Side-chain swaps in a minibinder against a YkgJ family protein

The target is a YkgJ family cysteine cluster protein from Phycisphaerales.

Target sequence: MTSDADLCRVWLEALRDERLVAELGSIYADIESQVLDREPVCTASGRCCHFERFGHRLYVTGLEAAYALDRRPKSRSAECAQIQNASDAGTCPFQVGRLCGIHPVRPAGCRVFFCDDSAALWVNALAEVACDRIKAVHDRFEIEYRYMEWRAMLGMFAQTGVATEPKLPVVFEPADPFVPLSVRREGPSSGG

Starting binder: PKRVEIESYLNPQQRWVAYIFDIYYDDGTESTVQDYFLYDEDETLEEIRERAYDYQDEILEKLQ

This is the structural model for those sequences.
């Protein structure tokens, strides 16, 4: 009988195996490569963070959630209250304004979500392959497999307290970790 | 597209740059593209800005 706390520890400790992390990273890199090869007209719009508003839900595996939590930017913690507030608002607890606060470490589902309906068929196929490959990683490394809605999975980790500690020492963090770099207001010239 | 507005942001804690491209088409439709890239701890702010402008130009060229 495996408790939720034991399961979260298993997923986080699995990330100490560099071979496992490399395989997960390879899956994410392959997703990015295929997206770039398709050159979609309209890519990520931030809609992946507005679940109920846009009628979608993000599902993740234990390894994906553990990876995001273990490797996330030092930002607001995924504590129970913060997860509940995001769930009440129908959003992701890691959304910061118009941006994703965990973009480099986001789950596979966030990597295959686009606003362009014309991409639906190839995106769905890509997502299914990614899901199958991530499941195979769980199986090959003998890691217990769970596939759960994102906020529910985050709730498991938050309730156990296993992954709330940042990788770096705790430092003061601003409410919005993004700092404007510059704004370029140019568009393409009229092609006439 | 008729017009593209670009915002870019730095996340110094995780060392990445984020972009938001708001795209306005001649038929009055709109779309948004977001993207991010990582930078190294030894890159200067000036180097990061130059890479950011190069990437913005690359995307603008691709949207044409």

All structures and effects described here are computed predictions, and real binding may differ.

In step 1, Pro12Leu/Asp57Gly leaves predicted binding about as it is. Neither the starting design nor this variant docks convincingly, so the swaps, in a binder loop and the helix, have no contacts to interpret. The starting design remains the parent.

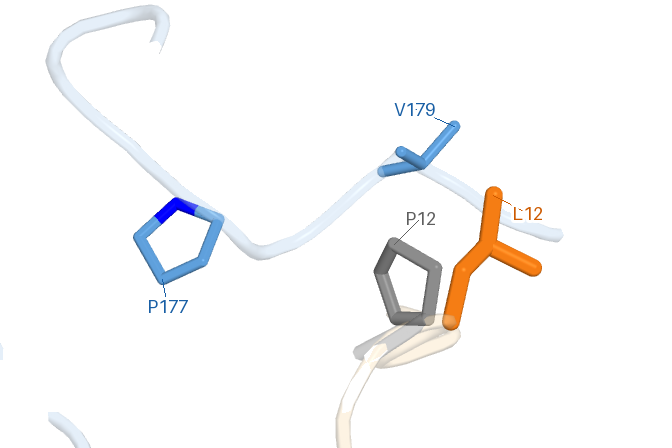
Pro12Leu with target Pro177 and Val179; close-ups show old side chains in gray, new ones in orange and target residues in blue. In every panel, a dashed line is a polar contact in that particular model; some don't hold up in repeat predictions, and the text doesn't count them.

In step 2, Trp16Tyr/Gln56Glu appears to favor predicted binding strongly and becomes the parent. A defined pose emerges. Tyr16, on the binder's second strand, lies against target His103, Pro104 and Phe178 and hydrogen-bonds to the Cys100 backbone, while helical Glu56 forms a salt bridge with target Arg184. A smaller, hydroxyl-bearing ring and a complementary charge could both help, but their contributions are not separated.

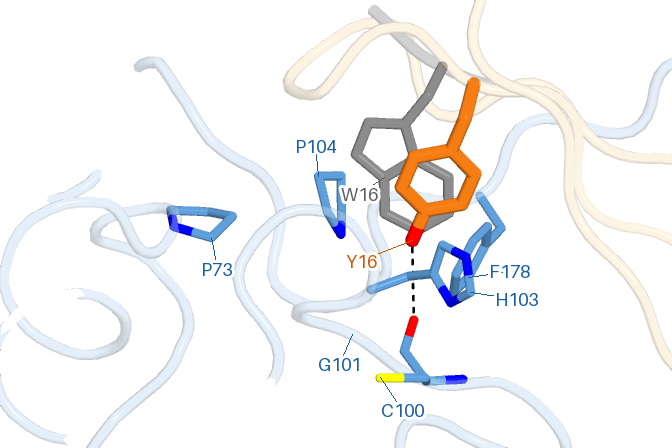
Trp16Tyr with target Cys100, Gly101, His103, Pro104 and Phe178.

The step 3 variant, Ser8Ala/Phe37Glu/Asp42Asn, is predicted to lower affinity sharply. Ala8, on the first strand, lacks serine's hydroxyl and loses its hydrogen bonds to target Ser182, and binder Val4 and Ile6 lose backbone pairing with the target strand. Positions 37 and 42 make no lasting target contact, though they could act through the binder's fold.

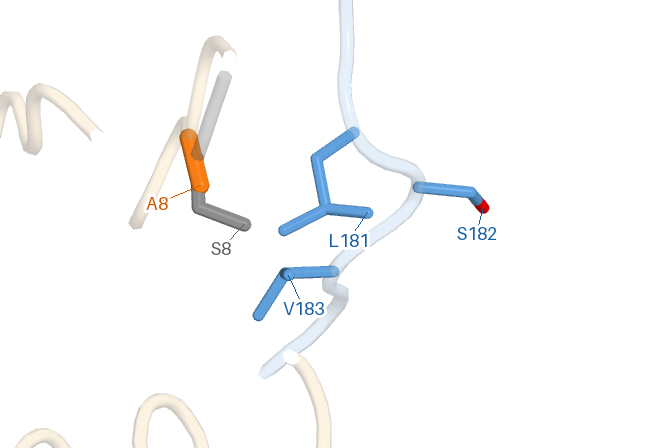
Ser8Ala with target Leu181, Ser182 and Val183.

In step 4, Tyr9Leu/Leu10Ser/Ala52Trp greatly weakens modelled binding. Leu9 keeps most of tyrosine's contacts but loses target Val179, and binder Ser8 gives up its side-chain bonds to Ser182. Ser10 and helical Trp52 both touch target Leu181, yet the smaller first-strand side chains probably cover this nonpolar surface less well.

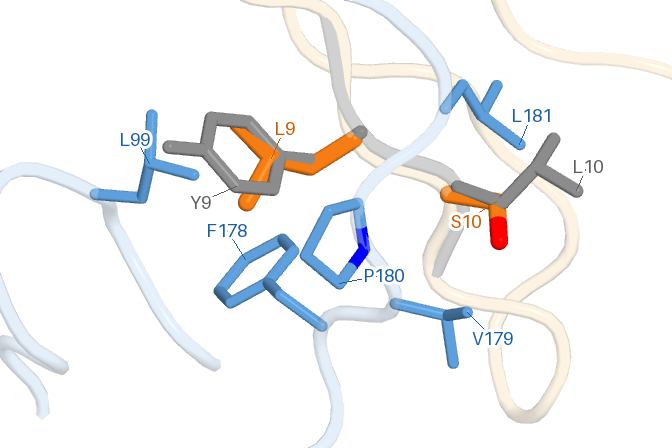
Tyr9Leu/Leu10Ser with target Leu99 and Phe178 through Leu181.

In step 5, Lys2Phe/Thr32Tyr appears binding-neutral in the prediction, and the parent stays. Old and new side chains only graze the target, position 2 near Glu186 and position 32 near Ser45 and Arg98. Aromatic bulk seems to add little at these margins.

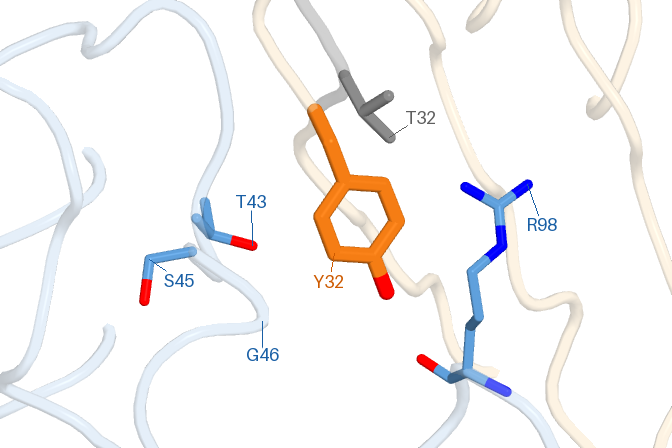
Thr32Tyr with target Thr43, Ser45, Gly46 and Arg98.

The step 6 variant, Asn11Gln/Gln14Leu, is predicted to enhance affinity and is carried forward. Leu14, in the loop after the first strand, retains target Pro73 and Pro104 and adds Ile102, a nonpolar cluster that plausibly suits leucine better than an amide. Gln11 keeps target Phe178 but loses Pro177, and binder Gln13 now reaches Pro73.

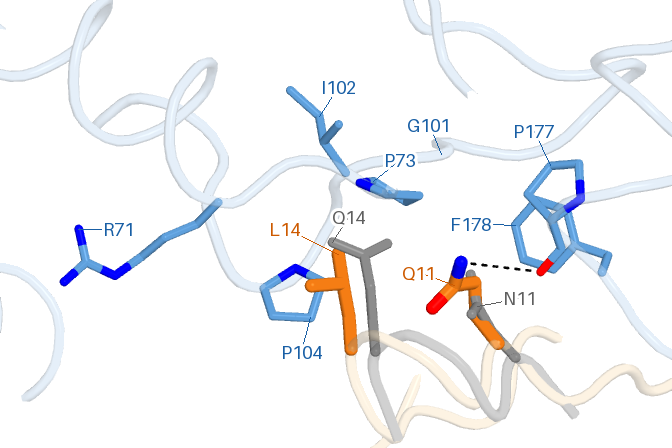
Asn11Gln/Gln14Leu with target Pro73, Ile102, Pro104, Pro177 and Phe178.

In step 7, Gln13Glu/Val33Ile/Gln34Ile strengthens predicted binding, giving a new parent. Glu13 stays against target Pro73 and adds hydrogen bonds to Ser75 and the Lys74 backbone, a natural role for a carboxylate. On the third strand, Ile34 trades glutamine's backbone-directed hydrogen bonds and Leu99 contact for packing against target Ser45 and Arg98, while Ile33 only brushes the surface. The gain belongs to the set.

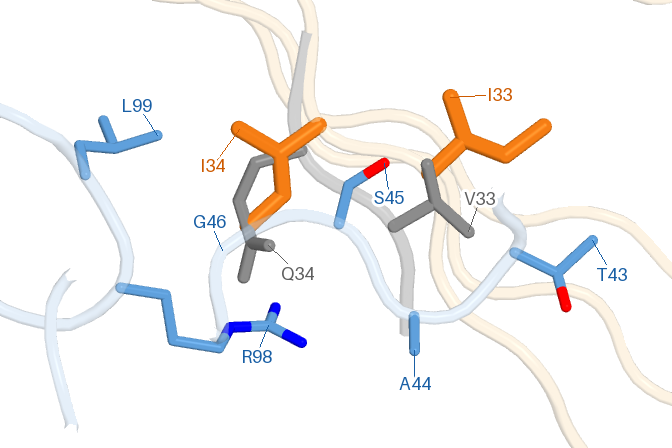
Val33Ile/Gln34Ile with target Thr43 through Gly46, Arg98 and Leu99.

In step 8, Gln11Glu/Ala18Val/Ile20Gln appears to disfavor predicted binding heavily, and no reliable pose survives. In the parent, Gln11 rests on target Pro177 and Phe178, Ala18 on Leu99, and Ile20 on Arg98 and Leu99. Added charge, crowding or lost hydrophobic packing could each be responsible.

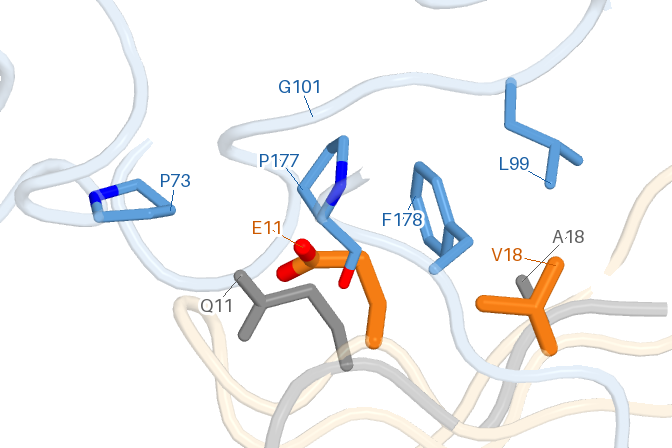
Gln11Glu/Ala18Val laid onto the parent's pose, with target Leu99, Pro177 and Phe178.

The step 9 variant, Ser31Arg/Glu58Lys, is expected to roughly preserve affinity and is not adopted. Position 31 moves from skimming target Thr43 to skimming Val41, and helical position 58 holds no steady contact with either charge. Both seem peripheral.

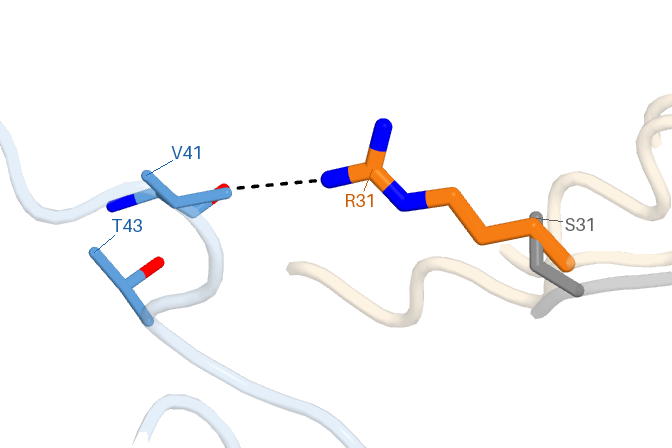
Ser31Arg with target Val41 and Thr43.

In step 10, Ser8Phe/Leu14Asp weakens predicted binding severely. Phe8 keeps target Leu181 but forfeits the bonds to Ser182. Asp14 loses target Ile102 and sets a charge against two prolines, probably a poor exchange for leucine. Binder Tyr16 also loses its hydrogen bond to the Gly101 backbone.

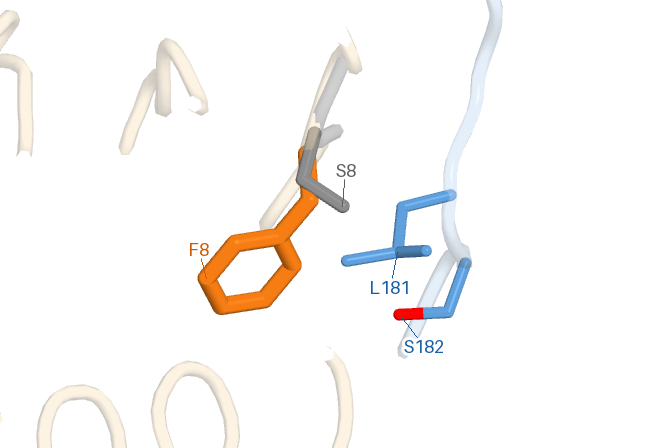
Ser8Phe with target Leu181 and Ser182.

In step 11, Glu13Asn/Ile34Ala appears strongly unfavorable for modelled binding. The shorter, neutral Asn13 touches target Pro73 but no longer bonds to Lys74 or Ser75, and Ala34 meets Ala44 instead of Ser45 and Arg98. Side-chain reach likely matters at one or both positions.

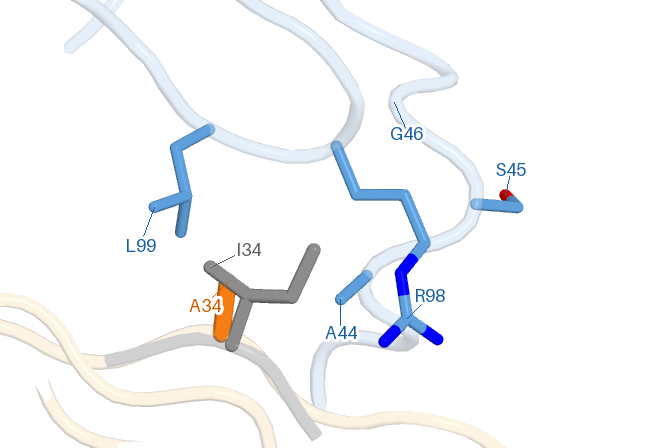
Ile34Ala with target Ala44, Ser45, Gly46 and Arg98.

The step 12 variant, Ser8Leu/Ile33Thr, is predicted to lower affinity. Leu8 loses the bonds to target Ser182, and binder Val4 and Ile6 unpair from target Glu186 and Arg184. A new hydrogen bond from Thr33 to the target's Cys42 backbone apparently fails to compensate.

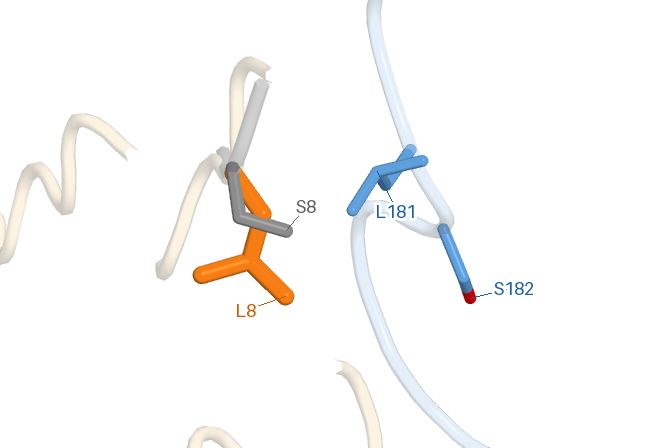
Ser8Leu with target Leu181 and Ser182.

In step 13, Arg3Gly/Ser8Ala/Glu58Lys leaves computed binding essentially unchanged, and the parent stays. Ala8 again loses target Ser182, and Val4 and Ile6 again unpair. However, Gly3 removes a positive charge near target Arg185, binder Glu7 gains a salt bridge to Arg98, and Ile6 and Glu56 pick up Val183. These changes may offset the losses, so Ser8 is not indispensable.

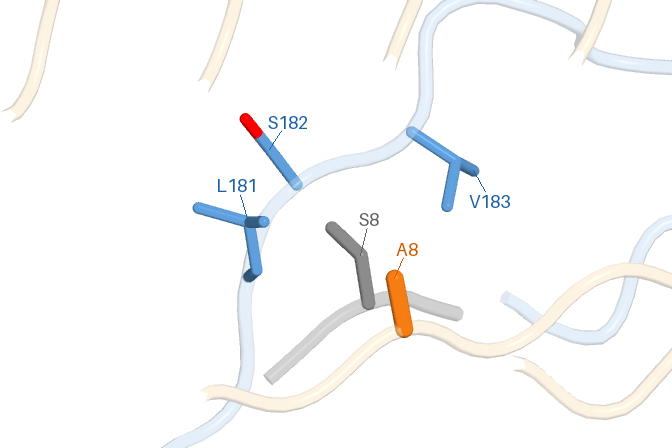
Ser8Ala with target Leu181, Ser182 and Val183.

In step 14, Tyr9Phe/Leu14Lys appears to disfavor predicted binding greatly. Phe9 retains all of tyrosine's packing partners, whereas Lys14 leaves target Ile102 and Pro104 and hydrogen-bonds to the Arg71 backbone. As with Asp14, binder Tyr16 loses Gly101. Charge at position 14 is the likelier cause, although no variant isolates it.

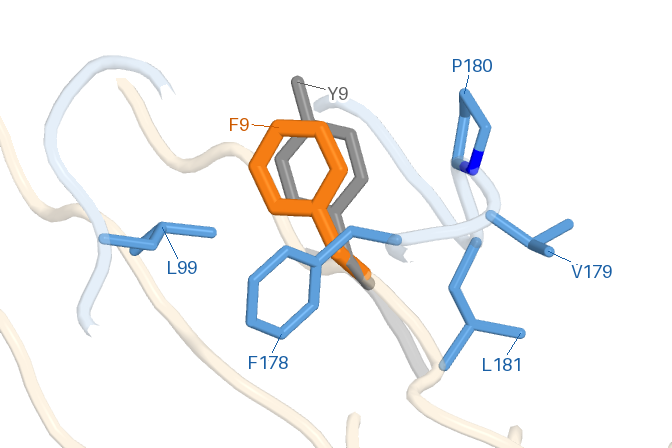
Tyr9Phe with target Leu99 and Phe178 through Leu181.

The step 15 variant, Tyr36Asn/Glu56Ser, is expected to lower affinity. Asn36, on the third strand, hydrogen-bonds to target His103 but loses tyrosine's bond to the Cys100 backbone. Ser56 cannot form the Arg184 salt bridge, and binder residues 4, 6 and 8 lose backbone bonds, suggesting a loosened first strand.

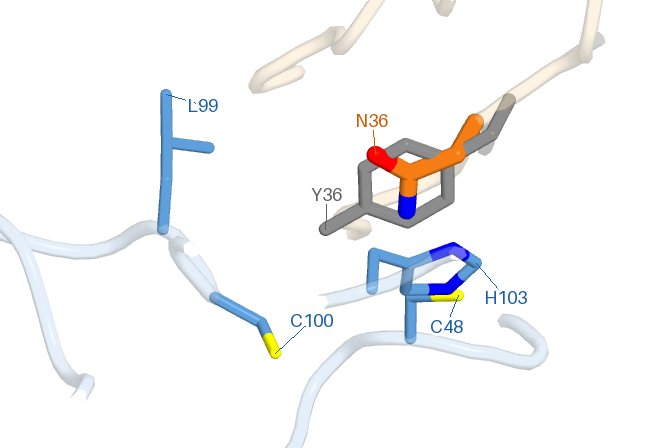
Tyr36Asn with target Cys48, Leu99, Cys100 and His103.

The best design comes from step 7 and carries Asn11Gln/Gln13Glu/Gln14Leu/Trp16Tyr/Val33Ile/Gln34Ile/Gln56Glu. It is predicted to bind far better than the starting design, with a confidently modelled interface.

Final binder: PKRVEIESYLQPELRYVAYIFDIYYDDGTESTIIDYFLYDEDETLEEIRERAYDYEDEILEKLQ

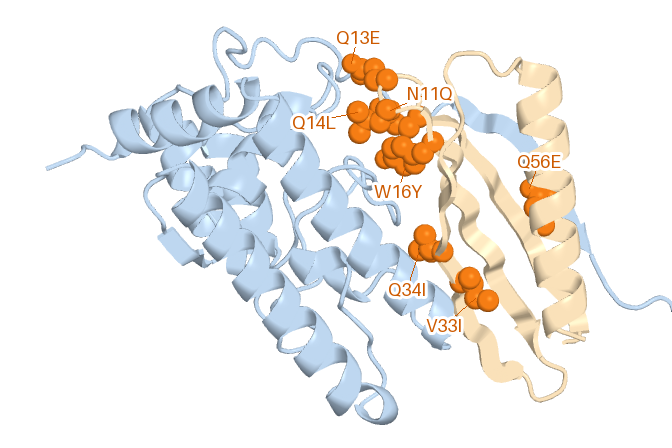
The final complex, with the target pale blue, the binder pale orange and side chains differing from the start as orange spheres.

The predictions favor a binder whose first strand pairs, through positions 4, 6, 8 and 10, with the target strand from Val179 to Glu186, preferably with serine at 8 to hydrogen-bond to Ser182. Around target Leu99, Phe178 and Leu181, they favor an aromatic ring at binder position 9, a small residue at 18 and aliphatic side chains at 10 and 20. Leucine at 14 suits target Pro73, Ile102 and Pro104, and isoleucine at 34 fits against Ser45 and Arg98. Tyrosines at 16 and 36 reach the Cys100 backbone, while glutamates at 13 and 56 engage the Lys74–Ser75 loop and Arg184, respectively.

Although these preferences come from combined swaps, the predictions argue against charge at binder position 14, bulk at 8, added polarity over the nonpolar patch, and shortening residues 13, 34, 36 or 56. The swaps tried at positions 2, 31, 32 and 58 offer little.